# Reshaping a minibinder against a PTS EIIA domain

The surface covered by this binder lies on a PTS EIIA type-2 domain-containing protein from a Phycisphaerae bacterium. It combines an exposed helix with neighboring strands and loops, and its nonpolar patches are bordered by arginines.

Target sequence: MLSEFLNPKLVQRLDPSPEINLFIRSVCQEVSVAVGLAETTLEQAFLARMRSGAVSTPEGVAFLHAVVVGAKQTVVGCCVMPKGLLLDYTNPPADIIFTLVGNSETPWQHVRLLARLSRIACDADTRKRIKNAANNDALLATLLEEDKRHG

Starting binder, 69 residues in three helices: MSEEERRKKFMKFVARMSLDDLIQMARLMPNISDKDLKKFVKLAKIATKFIQGGDLEEFLREFDEVLDE

Backbone model:
């Protein structure tokens, strides 16, 4: 269930789009509290993962994600940015950005959550509903409904 | 391009991303069990087969089956 891991403080509609480094830092601040790791550890993990391979798709979906040693729990978030955010140079800006921080001690939970988010986001009508959520509360409700539909 | 073809293409990206994550996770596990190692290998093979031209529904079914083991 996605609801077990969604952090409401990481579920946001952001317009205008923030600068990418400020966005990553704000995510790291919230994730740091949730998983009990230093913000700099999380920032370095996200940046290392982004450097190792593509994290966004032409469909406008991106994954700001990493697996870290010592995380106390897994955390999921989702940001909708109507103006887009460029996360890698090989793809258009993303307007749906999932956050996923996995605990290295529960790797199958991380893999299962990534698969779940991907099944939700691979459907064009579902992406449209997510992008059209009017505010943070509507976005959270939409994600939970889509999780139930795929569940 | 059809919606089914777009879904398949999206899921190929996800499979590649998952493969990268599986490799990274294996490097982080200093005391990986034989059970977990076999599971990593199974998932990597399923993802690789799909990336190389496999069927989407077969990929989804096989991946879930191994994850649920």
């Amino acid at each position: 269930m996605l609801s077990e891991f969604l952090n409401p403080k990481l579920v946001q509609r952001l317009d205008p789009s923030p600068e990418i480094n400020l966005f990553i830092r704000s995510v790291c601040q919230e994730v740091s509290v949730a998983v009990g790791l230093a913000e700099t550890t999380l920032e370095q993990a996200f940046l290392a993962r982004m450097r190792s391979g593509a994290v966004s798709t032409p469909e406008g979906v991106a994954f700001l994600h990493a697996v870290v040693v010592g995380a106390k729990q897994t955390v999921v978030g989702c940001c909708v940015m109507p103006k887009g955010l460029l996360l890698d140079y090989t793809n258009p800006p993303a307007d749906i950005i999932f956050t996923l921080v996995g605990n290295s001690e529960t790797p199958w939970q991380h893999v299962r959550l990534l698969a779940r988010l991907s099944r939700i986001a691979c459907d064009a009508d579902t992406r449209k509903r997510i992008k059209n959520a009017a505010n943070n509360d509507a976005l959270l409700a939409t994600l939970l409904e889509e999780d139930k539909r795929h569940g | 391009m059809s919606e089914e073809e777009r879904r398949k293409k999206f899921m190929k990206f996800v499979a590649r991303m998952s493969l990268d994550d599986l490799i990274q996770m294996a490097r982080l596990m200093p005391n990986i069990s034989d059970k977990d190692l076999k599971k990593f290998v199974k998932l990597a093979k399923i993802a690789t087969k799909f990336i190389q031209g496999g069927d989407l529904e077969e990929f989804l079914r096989e991946f879930d089956e191994v994850l649920d083991e």

The binder's first helix lay across the target from C122 to V67, its second met target W108, and its third ran past target V111, R112 and R119. All structures and binding effects here were computed rather than measured, and may be mistaken. Each variant was built on, and compared with, the best design so far, the incumbent.

## 1. M25T and F40M

Binder M25 lay against target V67, P107, H110 and V111, and binder F40 against P107 and W108. Together the substitutions compromised predicted affinity. T25 reached only P107 and M40 only W108, so the small, polar threonine may have left too much of this patch uncovered.

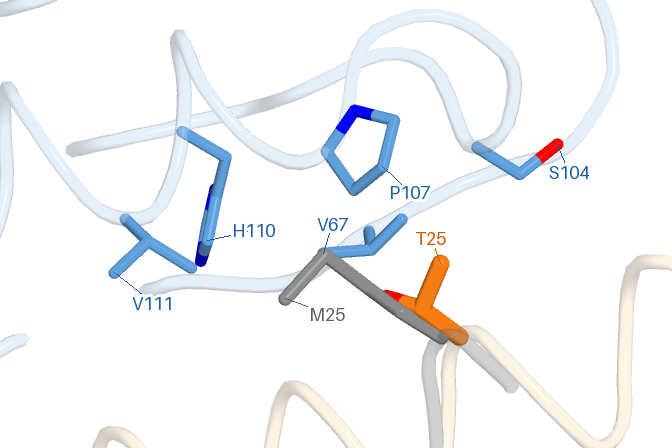
M25T near target V67, P107, H110 and V111, with the old side chain gray, the new one orange and target residues blue. Only one of the repeated predictions is pictured each time, with dashes for its possible hydrogen bonds; only those that persist from model to model count as bonds in the text.

## 2. M17Q and D21E

Binder M17 rested on target F63, H65 and L114, while binder D21 paired with R49 and hydrogen-bonded to H65. The computed change in binding was a large decrease. Q17 made hydrogen bonds to H65 and the A54 backbone, and E21 kept the salt bridge, but binder L28 left target V67. The new polar bonds probably could not repay the lost nonpolar packing.

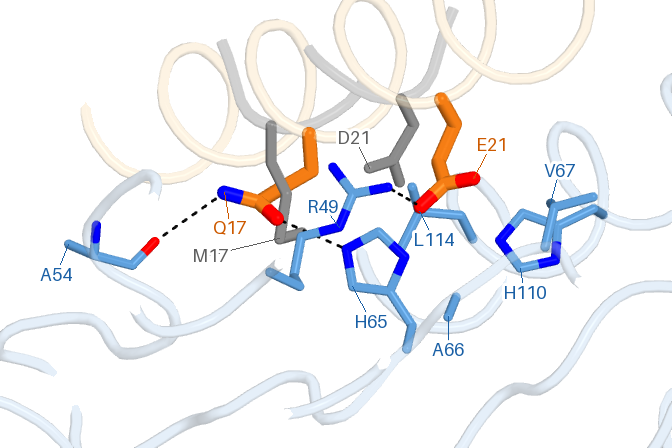
M17Q and D21E among target R49, A54, H65, H110 and L114.

## 3. R7I and F13Y

Binder R7 touched target C122, and binder F13 spread over target A54 to T57 and F63. The predicted consequence for complex formation was a heavy loss. No reliable pose emerged, so contacts cannot tell us whether the missing charge or the added hydroxyl mattered.

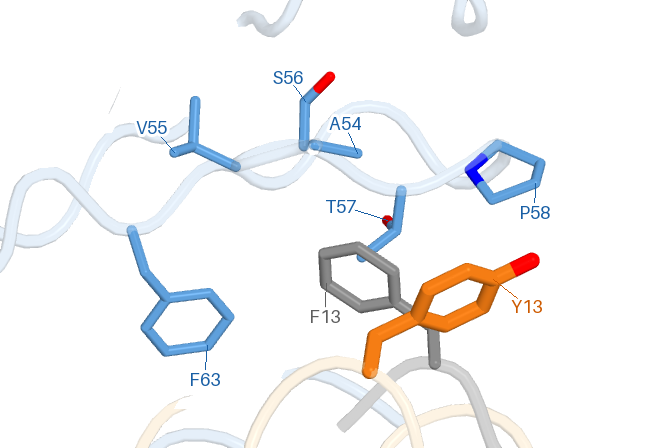
F13Y beside target A54 to P58 and F63.

## 4. R7W and F63K

Binder R7 sat against target C122, and the binder's own F63 against target V111. This form was predicted to perform far worse than the incumbent. Its placement was again uncertain. Both poorly placed variants had lost R7, although lysine would also be an awkward neighbor for a valine flanked by arginines.

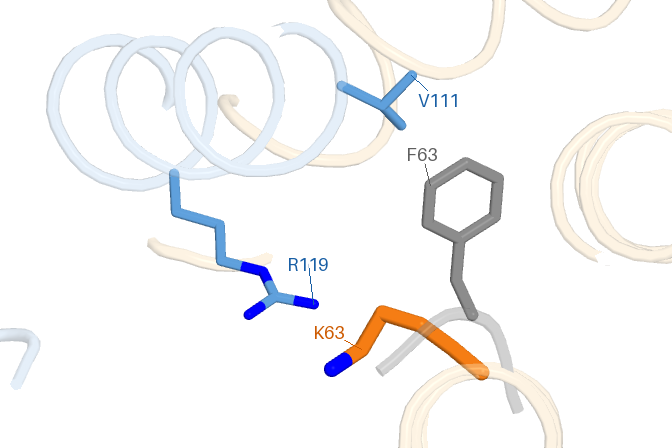
Binder F63K near target V111 and R119, with the variant laid onto the earlier design's pose.

## 5. F13V and F40L

Binder F13 covered the target's A54 to T57 loop and F63, and binder F40 met P107 and W108. These substitutions favored modelled binding, and the variant became the incumbent. V13 touched only T57 and L40 merely grazed W108. Binder M17, however, gained target A54, V55 and S56 while leaving L114. Removing the ring at 13 may have let the methionine settle against the loop, though neither substitution was tested alone.

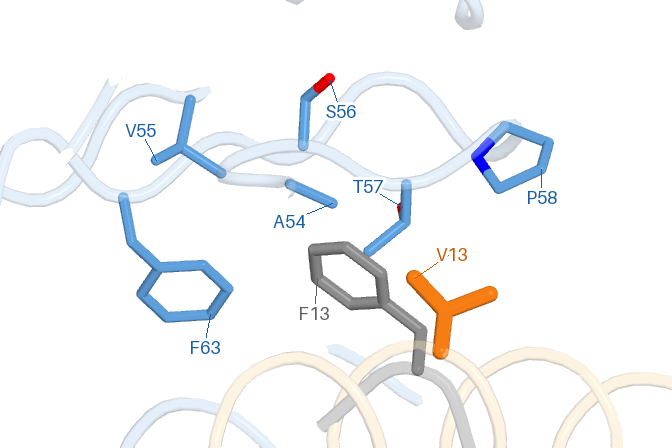
F13V beside target A54 to P58 and F63.

## 6. R7L and L28K

Binder R7 contacted target C122, and binder L28 contacted V67. The pair badly hurt predicted binding. The complex could not be placed with confidence, as with every nonpolar replacement of R7 so far. Putting a charge beside target V67 may have added to the damage.

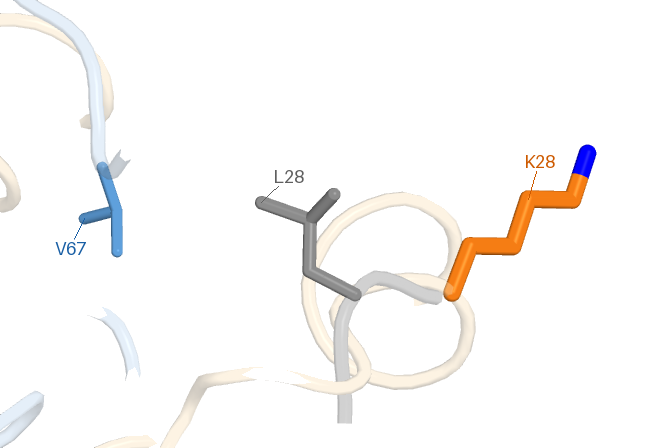
L28K near target V67, with the variant laid onto the earlier design's pose.

## 7. M17A and L67F

Binder M17 now spanned target A54 to S56, F63 and H65. Binder L67 lay on W108, V111 and R112, its backbone hydrogen-bonded to that arginine. Predicted affinity fell sharply. A17 reached only V55, F67 lost V111 and the hydrogen bond, and binder D68 no longer paired with R112. Alanine was probably too short for its site, and the ring may have unsettled the third helix.

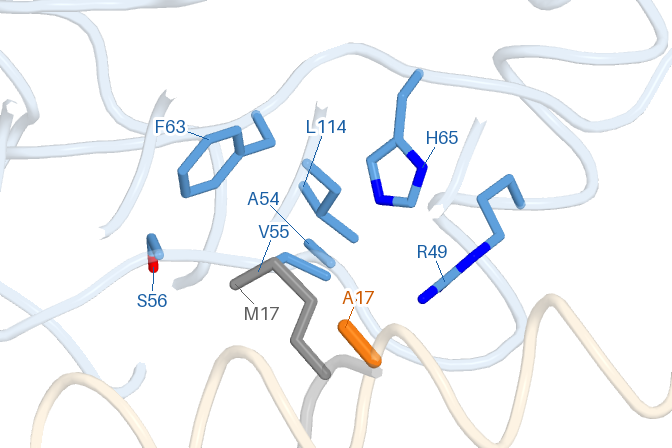
M17A among target A54, V55, S56, F63 and H65.

## 8. V13A and M25K

Binder V13 touched target T57, and binder M25 covered V67, P107, W108 and V111. The calculation returned a steep decrease in binding. The binder shifted, A13 scarcely reached T57, and K25 hydrogen-bonded to target S52, close to the like-charged R49. The lysine had apparently abandoned a nonpolar site that could not accommodate its charge.

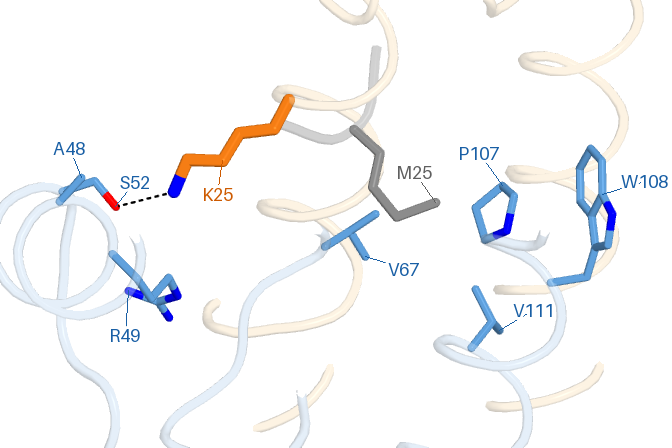
M25K with target R49, S52, V67, P107, W108 and V111.

## 9. V14L and L28V

Binder V14 rested on target S118, and binder L28 on V67. For complex formation, the prediction was a large loss. L14 added a contact with target F63, but V28 only brushed V67, V69 and S104, and binder M17 lost A54. Shortening residue 28 may have loosened that end of the helix, though the leucine at 14 could also have fitted poorly.

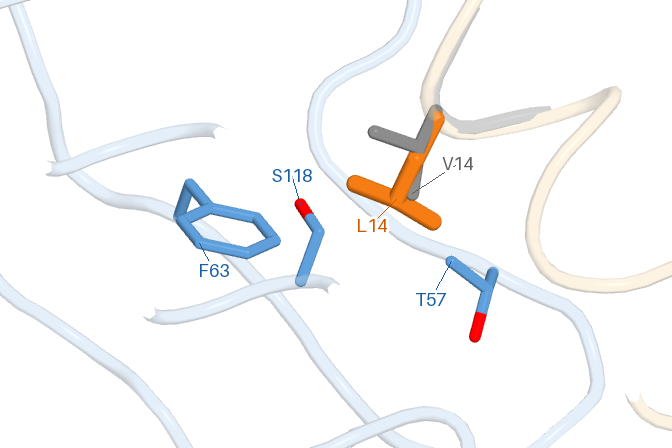
V14L near target T57, F63 and S118.

## 10. V14F and D20I

Binder V14 touched target S118, while binder D20 hardly reached R49 and S52 to A54. This form outperformed the incumbent in the model and replaced it. F14 lay along target L114, A115 and S118, and I20 packed against R49 and S52. Binder M17 traded V55 and S56 for L114, and binder D21 gained a hydrogen bond to H110. Both substitutions plausibly buried more nonpolar surface, since even arginine offers an aliphatic stem to pack against.

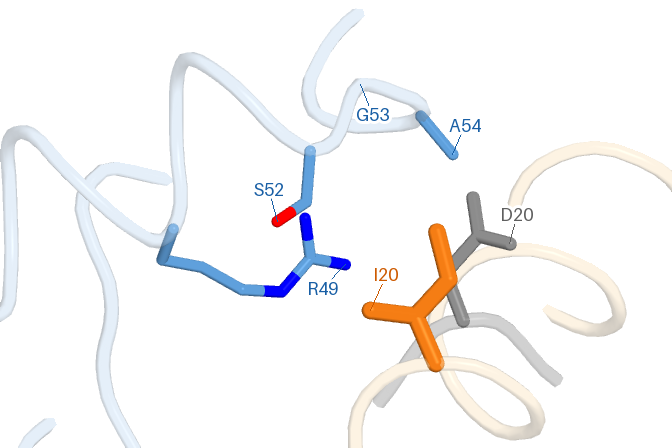
D20I beside target R49, S52, G53 and A54.

## 11. V13K and L28F

Binder V13 met target T57, and binder L28 met V67 and V69. The substitutions disfavored predicted binding. K13 still reached T57, but F28 only skimmed V69, and binder M25 came off V67. A ring may be the wrong shape for this pair of valines.

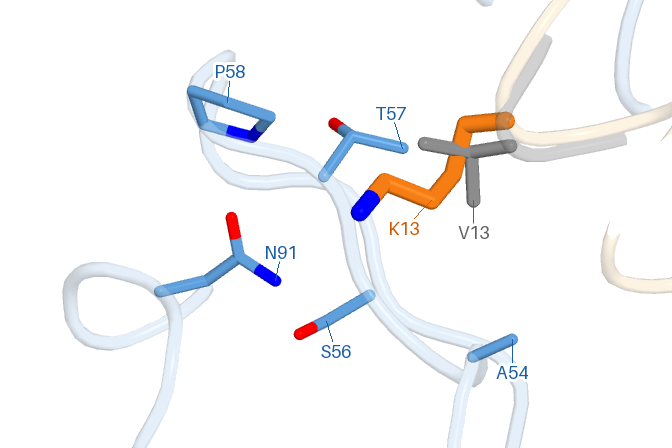
V13K near target A54, S56, T57 and P58.

## 12. F10L and F14E

Binder F10 nestled among target T57, E59, V61, S118, A121 and C122, with binder F14 alongside on L114, A115 and S118. The change hurt computed binding. L10 lost E59, V61 and A121, while E14 gave up L114 and paired with R119. An exposed salt bridge seems to have been poor compensation for the aromatic packing.

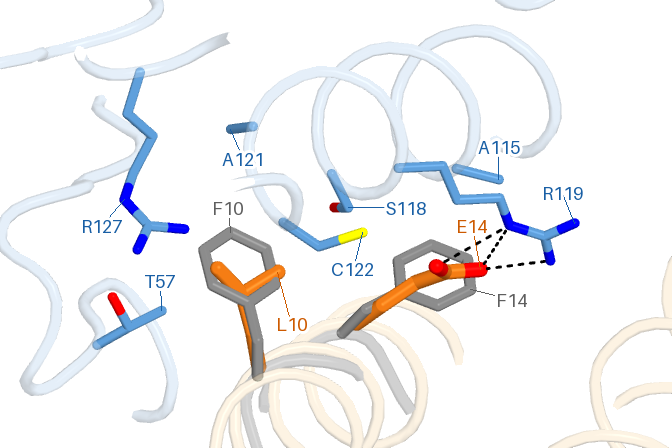
F10L and F14E with target T57, A115, S118, R119, A121 and C122.

## 13. E3P and R7K

Binder E3 sat near the like-charged target D123, with which binder R7 formed a salt bridge in this incumbent. The substitutions left predicted affinity about the same, and were not kept. P3 made no lasting contact, while K7 preserved the bridge and touched C122. Set against the nonpolar replacements, this suggests that position 7 needs a positive charge more than arginine itself.

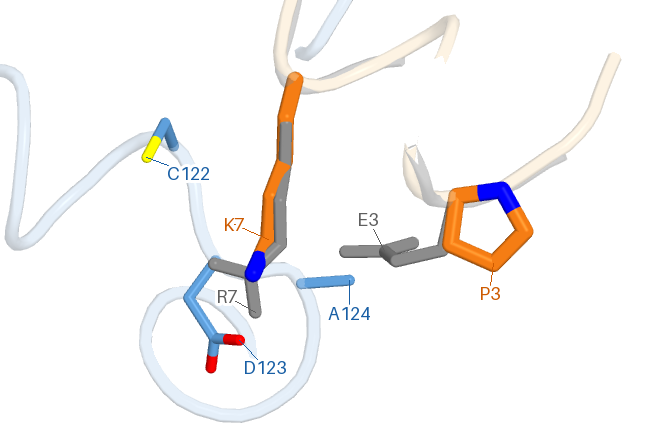
E3P and R7K near target C122, D123 and A124.

## 14. S18A and M25I

Binder S18 grazed target L114, and binder M25 lay on V67, P107 and V111. The computed change in binding was an increase, making this the incumbent. A18 remained peripheral and I25 kept V67 and P107, while binder D21 packed against H110 and binder M29 reached S104. The contacts explain little here. Alanine may have steadied the helix, and isoleucine supplied a less flexible nonpolar group.

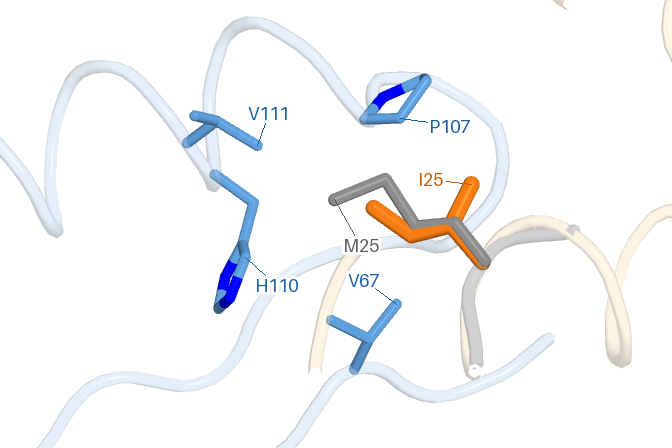
M25I among target V67, P107, H110 and V111.

## 15. F10H and F63Q

Binder F10 occupied its site between target T57, V61 and C122, and binder F63 touched target V111. The expected effect on complex formation was a loss. H10 let go of E59 and S118, Q63 exchanged V111 for a hydrogen bond to R119, and binder L67 lost W108. Both sites probably prefer a fully nonpolar ring.

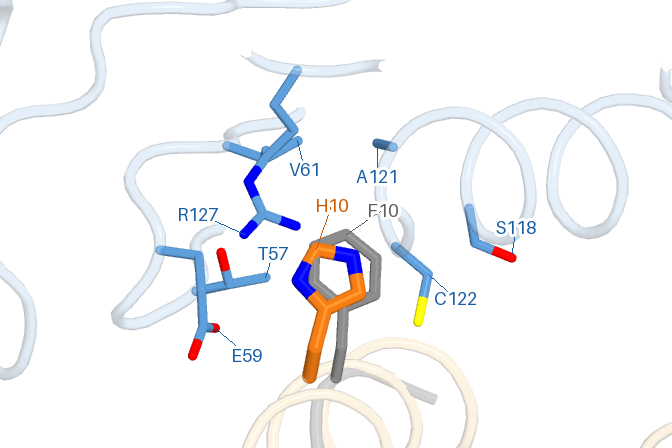
F10H among target T57, E59, V61, S118, A121 and C122.

## 16. D64F and L67N

Binder D64 paired with target R119, and binder L67 packed on W108, V111 and R112. This form fell short of the incumbent in predicted binding. F64 lay against A115 and R119, N67 lost W108 and the backbone hydrogen bond, and binder D68 parted from R112. The third helix had shed its salt bridges, a likely cause of the decline.

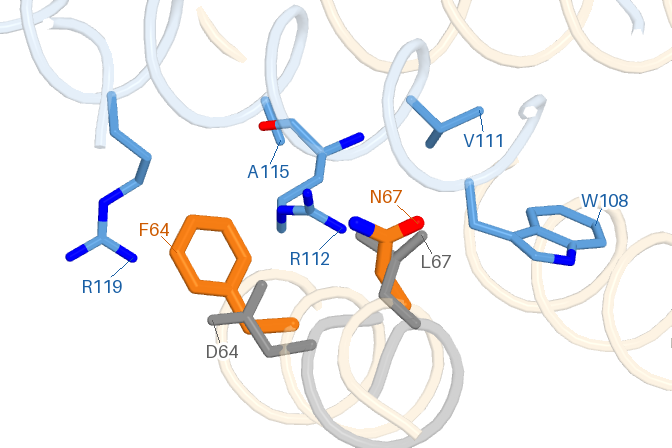
D64F and L67N with target W108, V111, R112, A115 and R119.

## 17. F50L and E57K

Neither binder F50 nor E57 had a persistent target contact. Their replacement had an essentially neutral influence on modelled binding, and the incumbent stayed. L50 and K57 also remained clear of the target, which presumably explains the indifference.

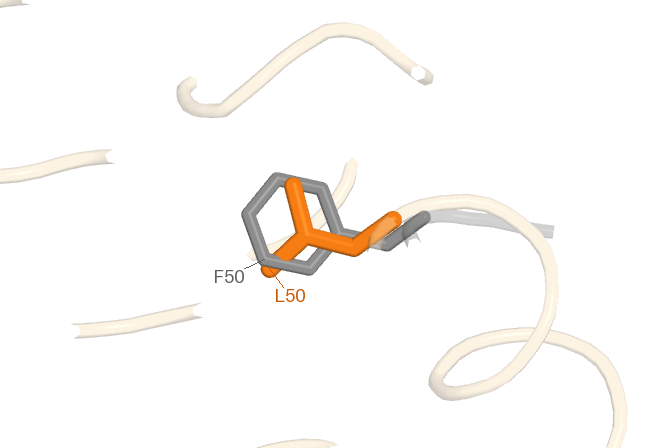
F50L, with no target residue near enough to be drawn.

## What this target wants from a binder

The best design was variant 14, carrying F13V, V14F, S18A, D20I, M25I and F40L. It was predicted to bind far better than the starting design, with a confidently modelled interface.

Final sequence: MSEEERRKKFMKVFARMALIDLIQIARLMPNISDKDLKKLVKLAKIATKFIQGGDLEEFLREFDEVLDE

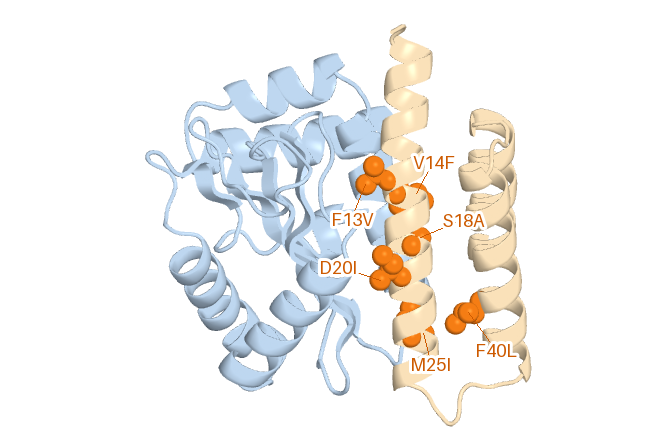
The final complex, with the target pale blue, the binder pale orange and side chains that differ from the start as orange spheres.

Because substitutions came in pairs, preferences at single positions are inferences. The predictions favor a largely nonpolar face on the binder's first helix: phenylalanines at 10 and 14 around target S118, a compact valine at 13, methionine at 17 against target F63 and L114, isoleucine at 20 on R49 and S52, and isoleucine at 25 with leucine at 28 over V67. The other helices are best served by leucines at 40, 43 and 67 against target W108, and phenylalanine at 63 against V111.

Around this core, the favored design keeps complementary charges: arginine or lysine at binder position 7 near target D123, and aspartates at 21, 64 and 68 facing R49, R119 and R112. The predictions argue against a nonpolar residue at 7, polar or charged groups in the packing sites, and trimming residues 17 or 28. Bulk alone was no guide, since variants with phenylalanine at 28 or 67 fared worse in the model, and new hydrogen bonds or salt bridges did not make up for lost packing.